# Redesigning a nanobody's grip on an acyl-CoA-binding domain

The target is a eukaryotic ACB domain-containing protein. ACB domains are small helical bundles known for binding acyl-CoA, a fatty acid linked to coenzyme A.

Target sequence: MPSAAFETAAAEVKKFKTTPNNDELLKLYGLFKQAKEGDSKNDKPSVFDPRARAKWQHWEDLKGTLPAEAETQYIALVEELKPKYT

The binder is a nanobody, a single antibody domain that reaches its target mainly through three loops: CDR1, CDR2 and CDR3.

Starting nanobody: QVQLVESGGGLVQPGGSLRLSCAASGFLFSLYTMAWFRQAPGKEREGVSWLKLIDGSTTYVDSVKDRFTISRHNANNTVYLQMNMLKPEDTAIYYCAAVNFQRDPDSEEDYDYWGQGTQVTVSS

Computed backbone of the complex, before any changes:
Amino acid sequence: MPSAAFETAAAEVKKFKTTPNNDELLKLYGLFKQAKEGDSKNDKPSVFDPRARAKWQHWEDLKGTLPAEAETQYIALVEELKPKYT
Amino acid sequence: QVQLVESGGGLVQPGGSLRLSCAASGFLFSLYTMAWFRQAPGKEREGVSWLKLIDGSTTYVDSVKDRFTISRHNANNTVYLQMNMLKPEDTAIYYCAAVNFQRDPDSEEDYDYWGQGTQVTVSS
Repeated sequence: MPSAAFETAAAEVKKFKTTPNNDELLKLYGLFKQAKEGDSKNDKPSVFDPRARAKWQHWEDLKGTLPAEAETQYIALVEELKPKYT
Repeated sequence: QVQLVESGGGLVQPGGSLRLSCAASGFLFSLYTMAWFRQAPGKEREGVSWLKLIDGSTTYVDSVKDRFTISRHNANNTVYLQMNMLKPEDTAIYYCAAVNFQRDPDSEEDYDYWGQGTQVTVSS
């Protein structure tokens, strides 16, 4: 179960006033999924959907990271991004 | 104060066309996937079309491919669903919905915001 701190961080992302860059968005996505769901269980998405492929790859690259560690990294990333985007 | 307001529904003959609109406000549009869902009487609600605002990519269920087009207004937070070659099986309440980029757009329970729905009826 994700911590209250993790859920607070996720809510902060919804309050962003401007769009993070693509690398930042993919990192947020990968860490969020690893924290919530653990290692990716999905097969590699089709090459005709390159956006889904990039999101999956960032999640898959976190394979083996404990959900609690992914939470810690997600929270830290959100705190780093908040001054830039809120 | 997030709002999604659908319009453009109505009654149309088979083979006809309708354009649905969804006016969105109160959130940073670019961080969302906008979607159209539909629910026919007695059936579960199903996704129809998706527009990822980050990169403009679109996705459709097979049953509406080449007939429906999702798009956005250039200057405001309005999403459209152009529905061509309408069939009686397209009859449903159509809902505009928004999901944050971190969530799964295929998972209806992950959606943050929903409109009230607009009825589309294709008479036969």

Residues are numbered sequentially along each chain as shown, not by an antibody scheme.

The site on the target is mostly helical. Val13, Leu25, Leu26, Leu28, Tyr29, Phe32 and Tyr74 give it a greasy, partly aromatic surface. Around them lie positive charges, including Lys14, Lys17, Lys36, Arg51 and Lys55, and a more polar loop runs from Phe16 to Pro20. A binder therefore has to satisfy both oil and charge.

Nothing here was tested at the bench: the structures are computed, and every effect on binding is a model's prediction. Each mutant is compared with the template, the best design so far. A mutant that comes out ahead becomes the next template; otherwise its mutations are dropped.

## I54Y and R103Y

This mutant changes CDR2 and CDR3 together, and it comes out ahead in the prediction, so both mutations are carried forward. In the template, the binder's Arg103 touches the target's Phe32 but sits near Lys14 and Lys36, which are also positive. Tyr103 keeps Phe32 and rests on Lys14 without adding charge, so relief from repulsion is a plausible reason. Ile54 leaned on the target's Leu25; Tyr54 makes only light contacts with Thr19, Arg51 and Lys55. The two contributions can't be separated.

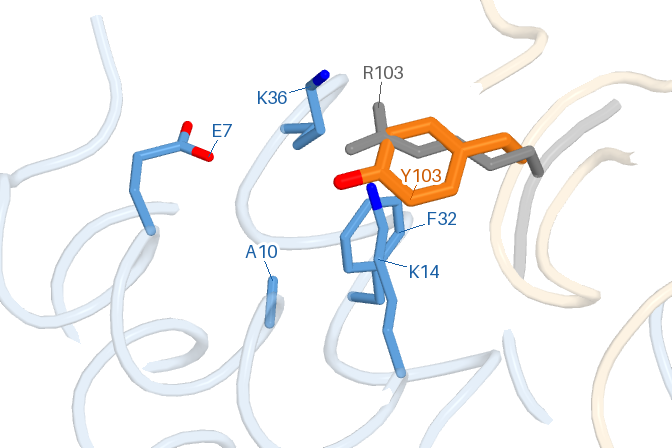
R103Y with the target's Lys14, Phe32 and Lys36; the old side chain is gray, the new one orange and the target's residues blue. Each close-up shows one of several predicted models, with close polar atoms joined by dashes; only those that persist from model to model count as bonds in the text.

## D55W and F101I

One mutation falls in CDR2, the other in CDR3, and the pair comes out behind in the prediction. The template's Asp55 forms a salt bridge with the target's Arg51. Trp55 gives that up but gains a hydrogen bond to Asn22 and contacts with Leu26, Arg51 and Lys55. In CDR3, Phe101 sits firmly against Leu25 and Leu28, while Ile101 only grazes Leu25 and Tyr29. The lost charge pairing and the smaller side chain may both contribute.

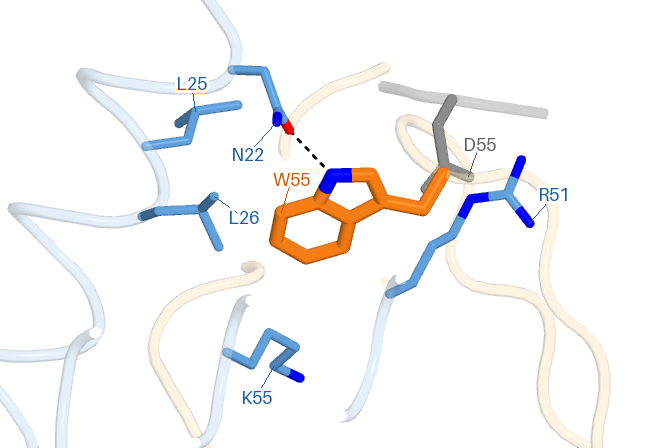
D55W with the target's Asn22, Leu26, Arg51 and Lys55.

## F101I and Q102V

Two neighbors in CDR3 change here, and the mutant falls far behind in the prediction. The template's Phe101 covers Leu25 and Leu28 on the target, and Gln102 touches Val13, Phe32 and Tyr74 while hydrogen bonding to Tyr74. The model finds no reliable placement for the mutant, so its new contacts can't be read. Valine cannot make a side-chain hydrogen bond, which may be part of the problem.

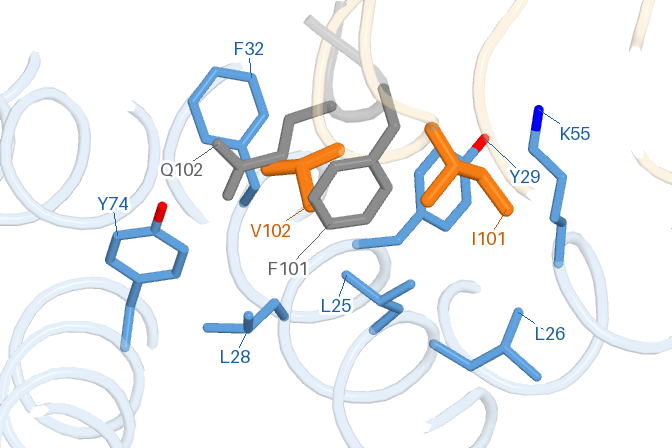
F101I and Q102V with the target's Leu25, Leu28, Phe32 and Tyr74.

## L28N and D55E

With one mutation in CDR1 and one in CDR2, this mutant comes out ahead in the prediction and becomes the template. Leu28 had no steady partner on the target; Asn28 hydrogen bonds to Thr19. Asp55 paired with Arg51, whereas the longer Glu55 forms its salt bridge with Lys55 and also touches Arg51 and Ala52. Both changes look suited to a polar, positively charged rim, though the prediction doesn't say which matters more.

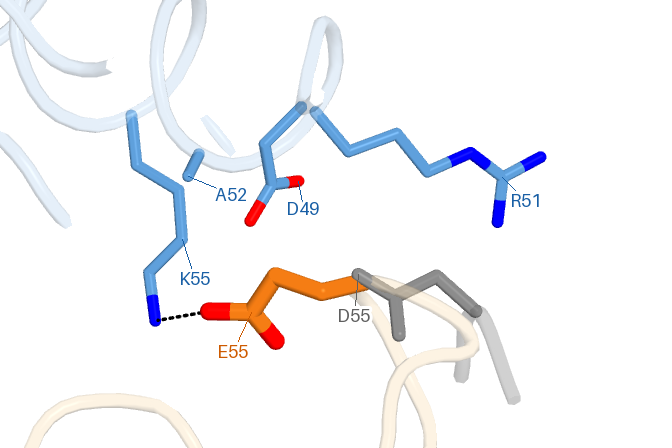
D55E with the target's Arg51, Ala52 and Lys55, the old binder laid onto the new pose.

## D112W

This single CDR3 mutation drops the mutant far behind in the prediction. Asp112 both touches the target's Lys14 and forms a salt bridge with it. Trp112 still touches Lys14, but it is uncharged and cannot replace the salt bridge, which is the likeliest reason for the fall. The whole pose also shifts, and Tyr54 loses contacts with Asn22 and Arg51.

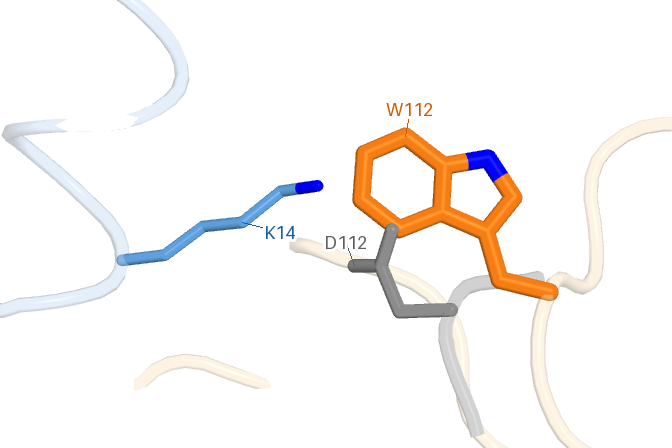
D112W with the target's Lys14.

## Y54W and N100R

Here a CDR2 aromatic grows larger and a CDR3 residue gains a positive charge; the result is far behind in the prediction. Tyr54 had settled among the target's Asn22, Leu25, Leu26, Arg51 and Lys55. Trp54 keeps only Leu25 from that set and adds Thr19, in a shifted pose. Arg100 still touches Lys14, as Asn100 did, but now brings like charge to it. Either mutation could be responsible.

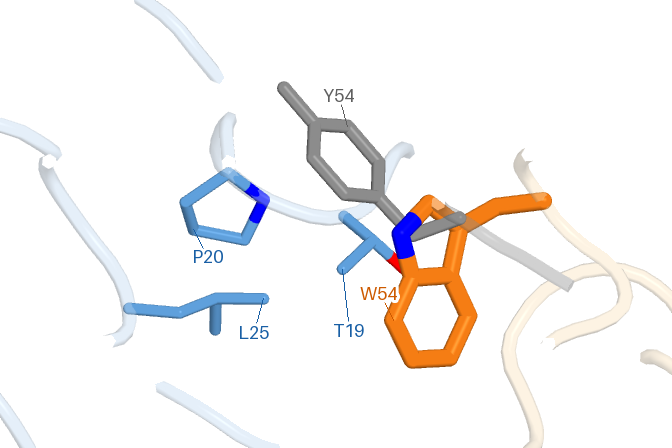
Y54W with the target's Thr19 and Leu25, the old binder laid onto the new pose.

## N100S and Q102L

Both mutations are in CDR3, and together they come out behind in the prediction. Asn100 rests on the target's Lys14; the smaller Ser100 hardly reaches it, and Tyr103 loses its contact there too. Leu102 finds greasy company in Leu28, Tyr29 and Phe32, but lacks the hydrogen bond that Gln102 makes to Tyr74. That missing polar partner may outweigh the extra greasy contact.

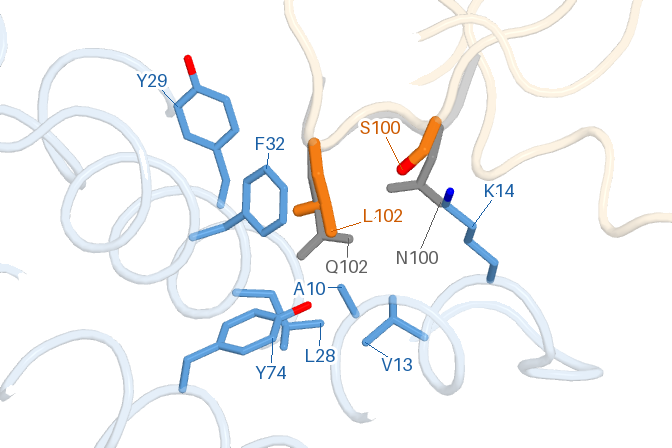
N100S and Q102L with the target's Lys14, Leu28, Phe32 and Tyr74.

## E55Q and Q102L

Leucine at CDR3 position 102 is now paired with a CDR2 mutation that removes a charge, and the mutant lands far behind in the prediction. Gln55 touches Arg51 but loses the salt bridge with the target's Lys55, as a neutral side chain must. Leu102 again gains greasy neighbors, Val13 and Leu28, and again loses the hydrogen bond to Tyr74. The two losses arrive together, so neither can be blamed alone.

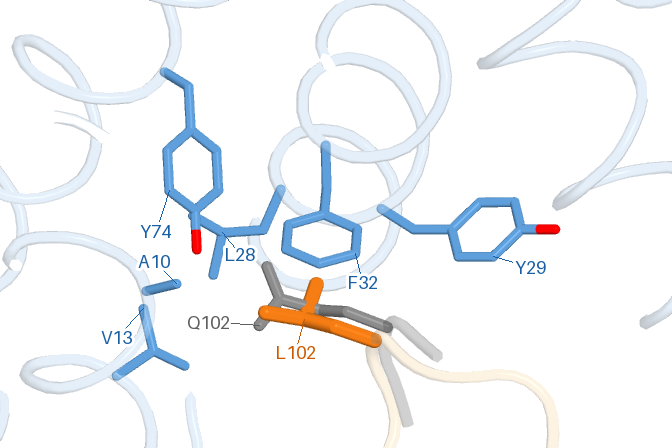
Q102L with the target's Val13, Leu28, Phe32 and Tyr74.

## L31I

This CDR1 mutation swaps one greasy side chain for another of the same size, and the prediction calls it level with the template, which stays in place. Leu31 only skims Val13, Phe16, Thr19, Pro20 and Leu25 on the target. Ile31 sits more firmly on Lys14 and Thr19, without any predicted benefit. The similar chemistry of the two side chains fits that result.

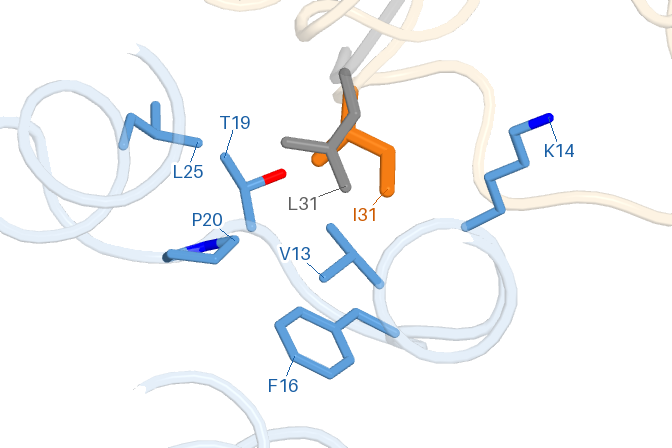
L31I with the target's Lys14, Phe16, Thr19 and Pro20.

## L31D and Y103D

Two acidic residues enter, one in CDR1 and one in CDR3, and the mutant comes out far behind in the prediction. Negative charge might seem welcome near so many lysines. But Leu31 lies near several greasy target residues, and Tyr103 rests on Phe32 as well as Lys14. Asp suits greasy neighbors poorly, which may be why. The model gives no dependable pose, so the new contacts remain unknown.

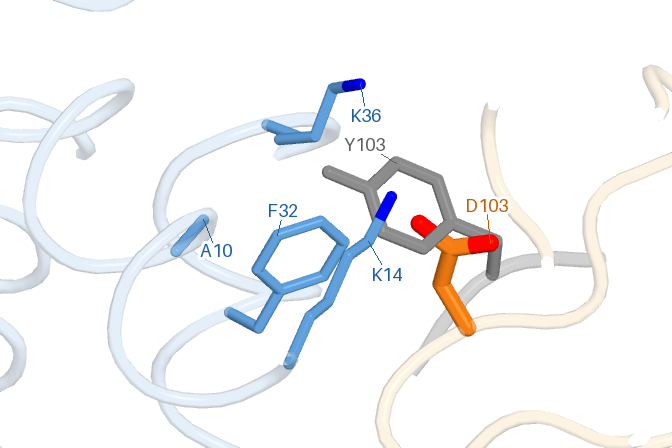
Y103D with the target's Lys14, Phe32 and Lys36.

## S30T and Y54V

One CDR1 and one CDR2 mutation combine in a mutant that comes out even with the template in the prediction, so neither is kept. Thr30 preserves the hydrogen bond that Ser30 makes to the target's Thr19. Val54 only brushes Leu25 and Arg51, giving up most of Tyr54's contacts. New contacts from CDR1, where Asn28 and Leu31 reach Lys17 and Thr19, may compensate.

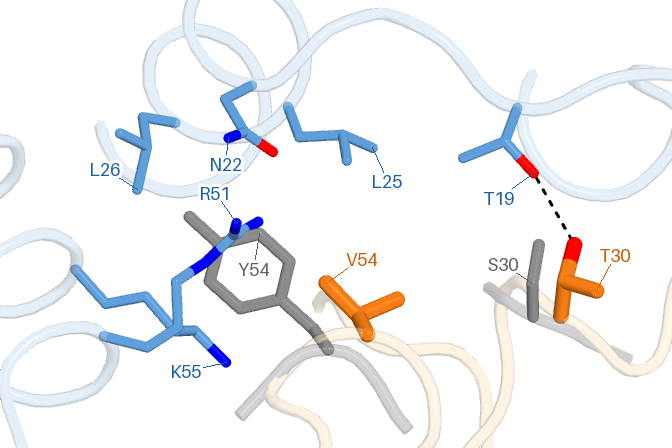
S30T and Y54V with the target's Thr19, Asn22, Leu25 and Arg51.

## Y54L

Changed alone, CDR2 position 54 comes out ahead in the prediction with leucine, and the mutation is carried forward. Tyr54 had hydrogen bonded to the target's Asn22, and that bond disappears. Leu54 keeps Leu25, Leu26 and Lys55, adds Tyr29, and retains its backbone hydrogen bond to Arg51. A compact, greasy side chain plausibly suits these mostly greasy neighbors. Ser30 and Leu31 also settle against Thr19.

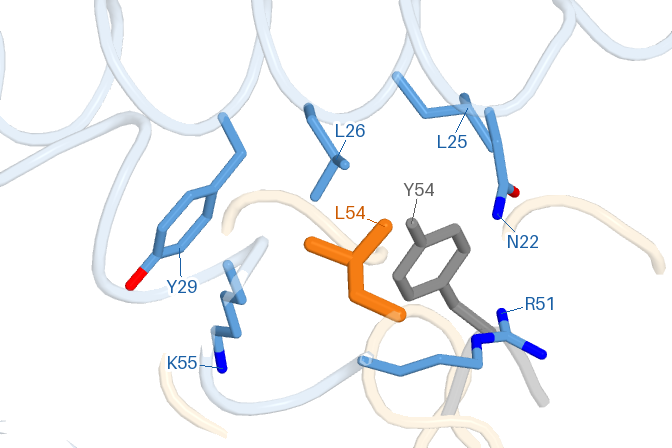
Y54L with the target's Asn22, Leu25, Leu26 and Tyr29.

## N28D and D112L

This mutant adds a negative charge in CDR1 and removes one in CDR3, and it falls far behind in the prediction. In the template, Asn28's side chain hydrogen bonds to the backbone of the target's Phe16; Asp28 merely grazes Lys17. Leu112 has no steady contact, so the salt bridge between Asp112 and Lys14 is gone. Losing that charge pair is a likely factor, but the effect of Asp28 can't be isolated.

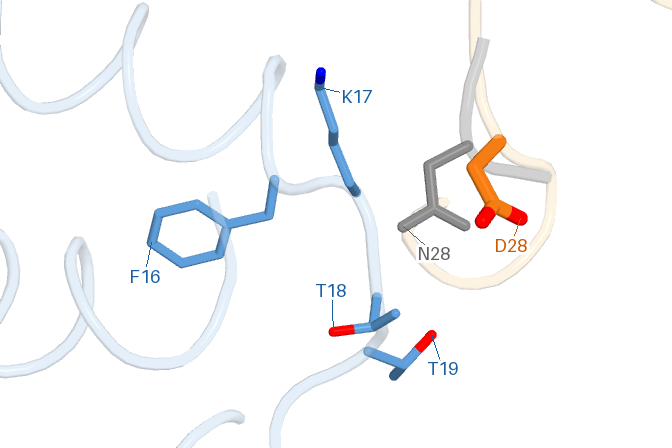
N28D with the target's Phe16 and Lys17.

## L31H and F101S

Greasy side chains in CDR1 and CDR3 both become polar, and the mutant is far behind in the prediction. Leu31 rests on the target's Thr19, while Phe101 covers Val13, Leu25 and Leu28. Serine is too small and polar to replace that aromatic surface, a reasonable suspect for much of the loss. With no trustworthy pose, the role of His31 stays open.

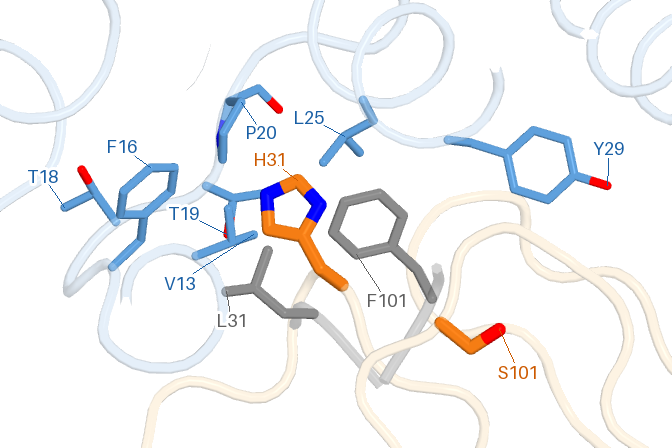
L31H and F101S with the target's Val13, Thr19 and Leu25, the mutant laid onto the earlier design's pose.

## G56N

This CDR2 mutation gives a bare glycine a polar side chain, and the prediction shows no real difference from the template, which is retained. Gly56 only grazes the target's Arg51, whereas Asn56 rests against it. Meanwhile, the neighboring Leu53 loses its backbone hydrogen bond to Arg51. The gain and the loss may roughly cancel.

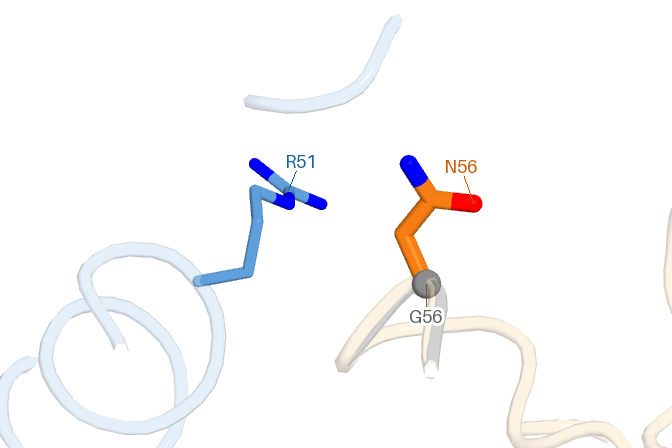
G56N with the target's Arg51.

## E55D

Shortening this CDR2 acid while keeping its charge puts the mutant behind in the prediction. Asp55 still forms the salt bridge with the target's Lys55, still touches Ala52, and even adds contact with Arg51. The listed contacts therefore don't explain the drop. The shorter side chain may fit less well, but that is only a guess.

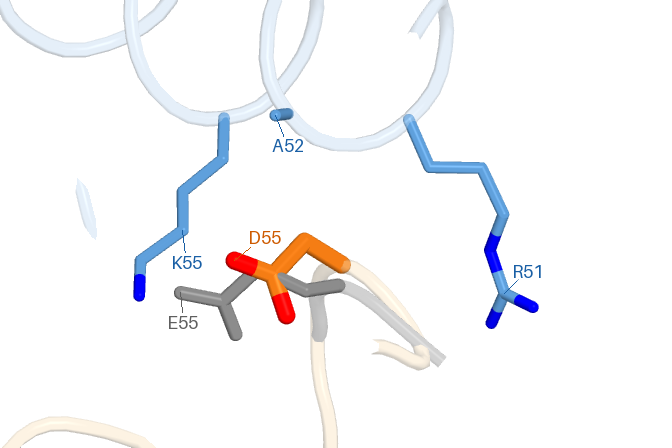
E55D with the target's Arg51, Ala52 and Lys55.

## N28V

Replacing CDR1's polar Asn28 with a greasy residue leaves the mutant behind in the prediction. Val28 touches the target's Lys17 but cannot make the side-chain hydrogen bond that Asn28 makes to the backbone of Phe16. That loss is the simplest explanation. Ser30 also loses Thr19, and Leu54 loses Leu26.

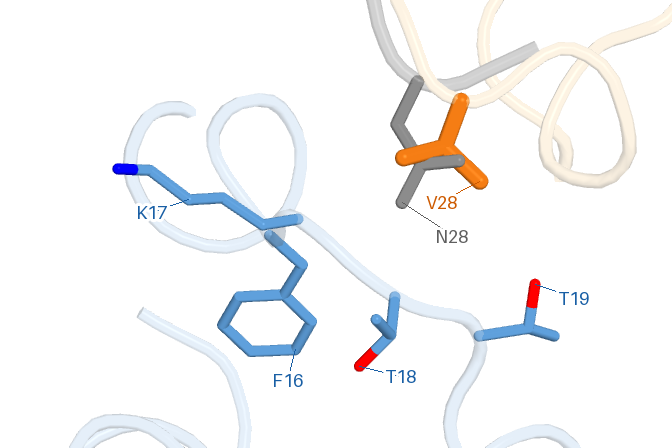
N28V with the target's Phe16, Lys17 and Thr19.

## The final design

The best design is therefore the Y54L mutant. Relative to the starting nanobody it carries L28N, I54L, D55E and R103Y, and it is predicted to be far ahead of that start, with a confidently modelled interface.

Final nanobody: QVQLVESGGGLVQPGGSLRLSCAASGFNFSLYTMAWFRQAPGKEREGVSWLKLLEGSTTYVDSVKDRFTISRHNANNTVYLQMNMLKPEDTAIYYCAAVNFQYDPDSEEDYDYWGQGTQVTVSS

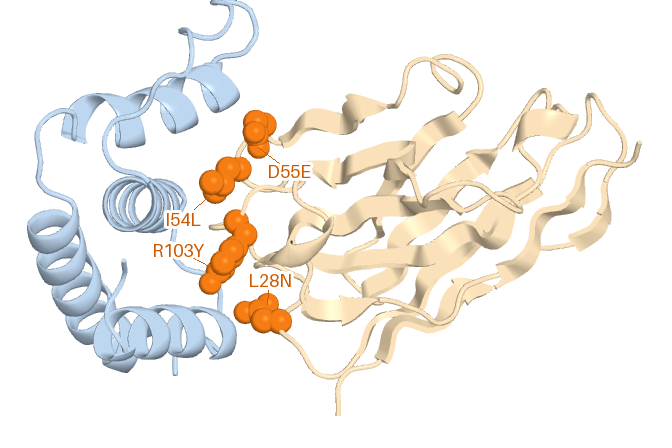
The whole final complex, target pale blue and binder pale orange, with the side chains that differ from the start as orange spheres.

## What this target wants from a binder

The predictions favor a greasy center with well-placed negative charge around it. In CDR3, Phe101 covers Val13, Leu25 and Leu28; isoleucine and serine there both appeared only in mutants that came out behind, always with a second mutation. Gln102 combines contact with a hydrogen bond to Tyr74, and the greasy replacements tried also came out behind, again in pairs.

Charge matters at two positions. Asp112 pairs with Lys14, and losing it alone was costly in the prediction. At position 55, glutamate is favored for reaching Lys55, and even aspartate fell short. Near Lys14, the neutral aromatic Tyr103 appears to serve better than arginine, though it arrived alongside another mutation. Asn100 is best left alone on present evidence, since arginine and serine were tried only in pairs that lost ground.

Position 54 favors a compact greasy residue, with leucine the best tried. Position 28 favors a polar, uncharged asparagine; valine was worse by itself. Positions 31 and 56 tolerate the mild changes tested singly, but a charged or polar residue at 31 appeared only in mutants that fell far behind.

The things to avoid, as the predictions have it, are positive charge facing the lysines, loss of the acids that pair with them, and trading Phe101 for something smaller.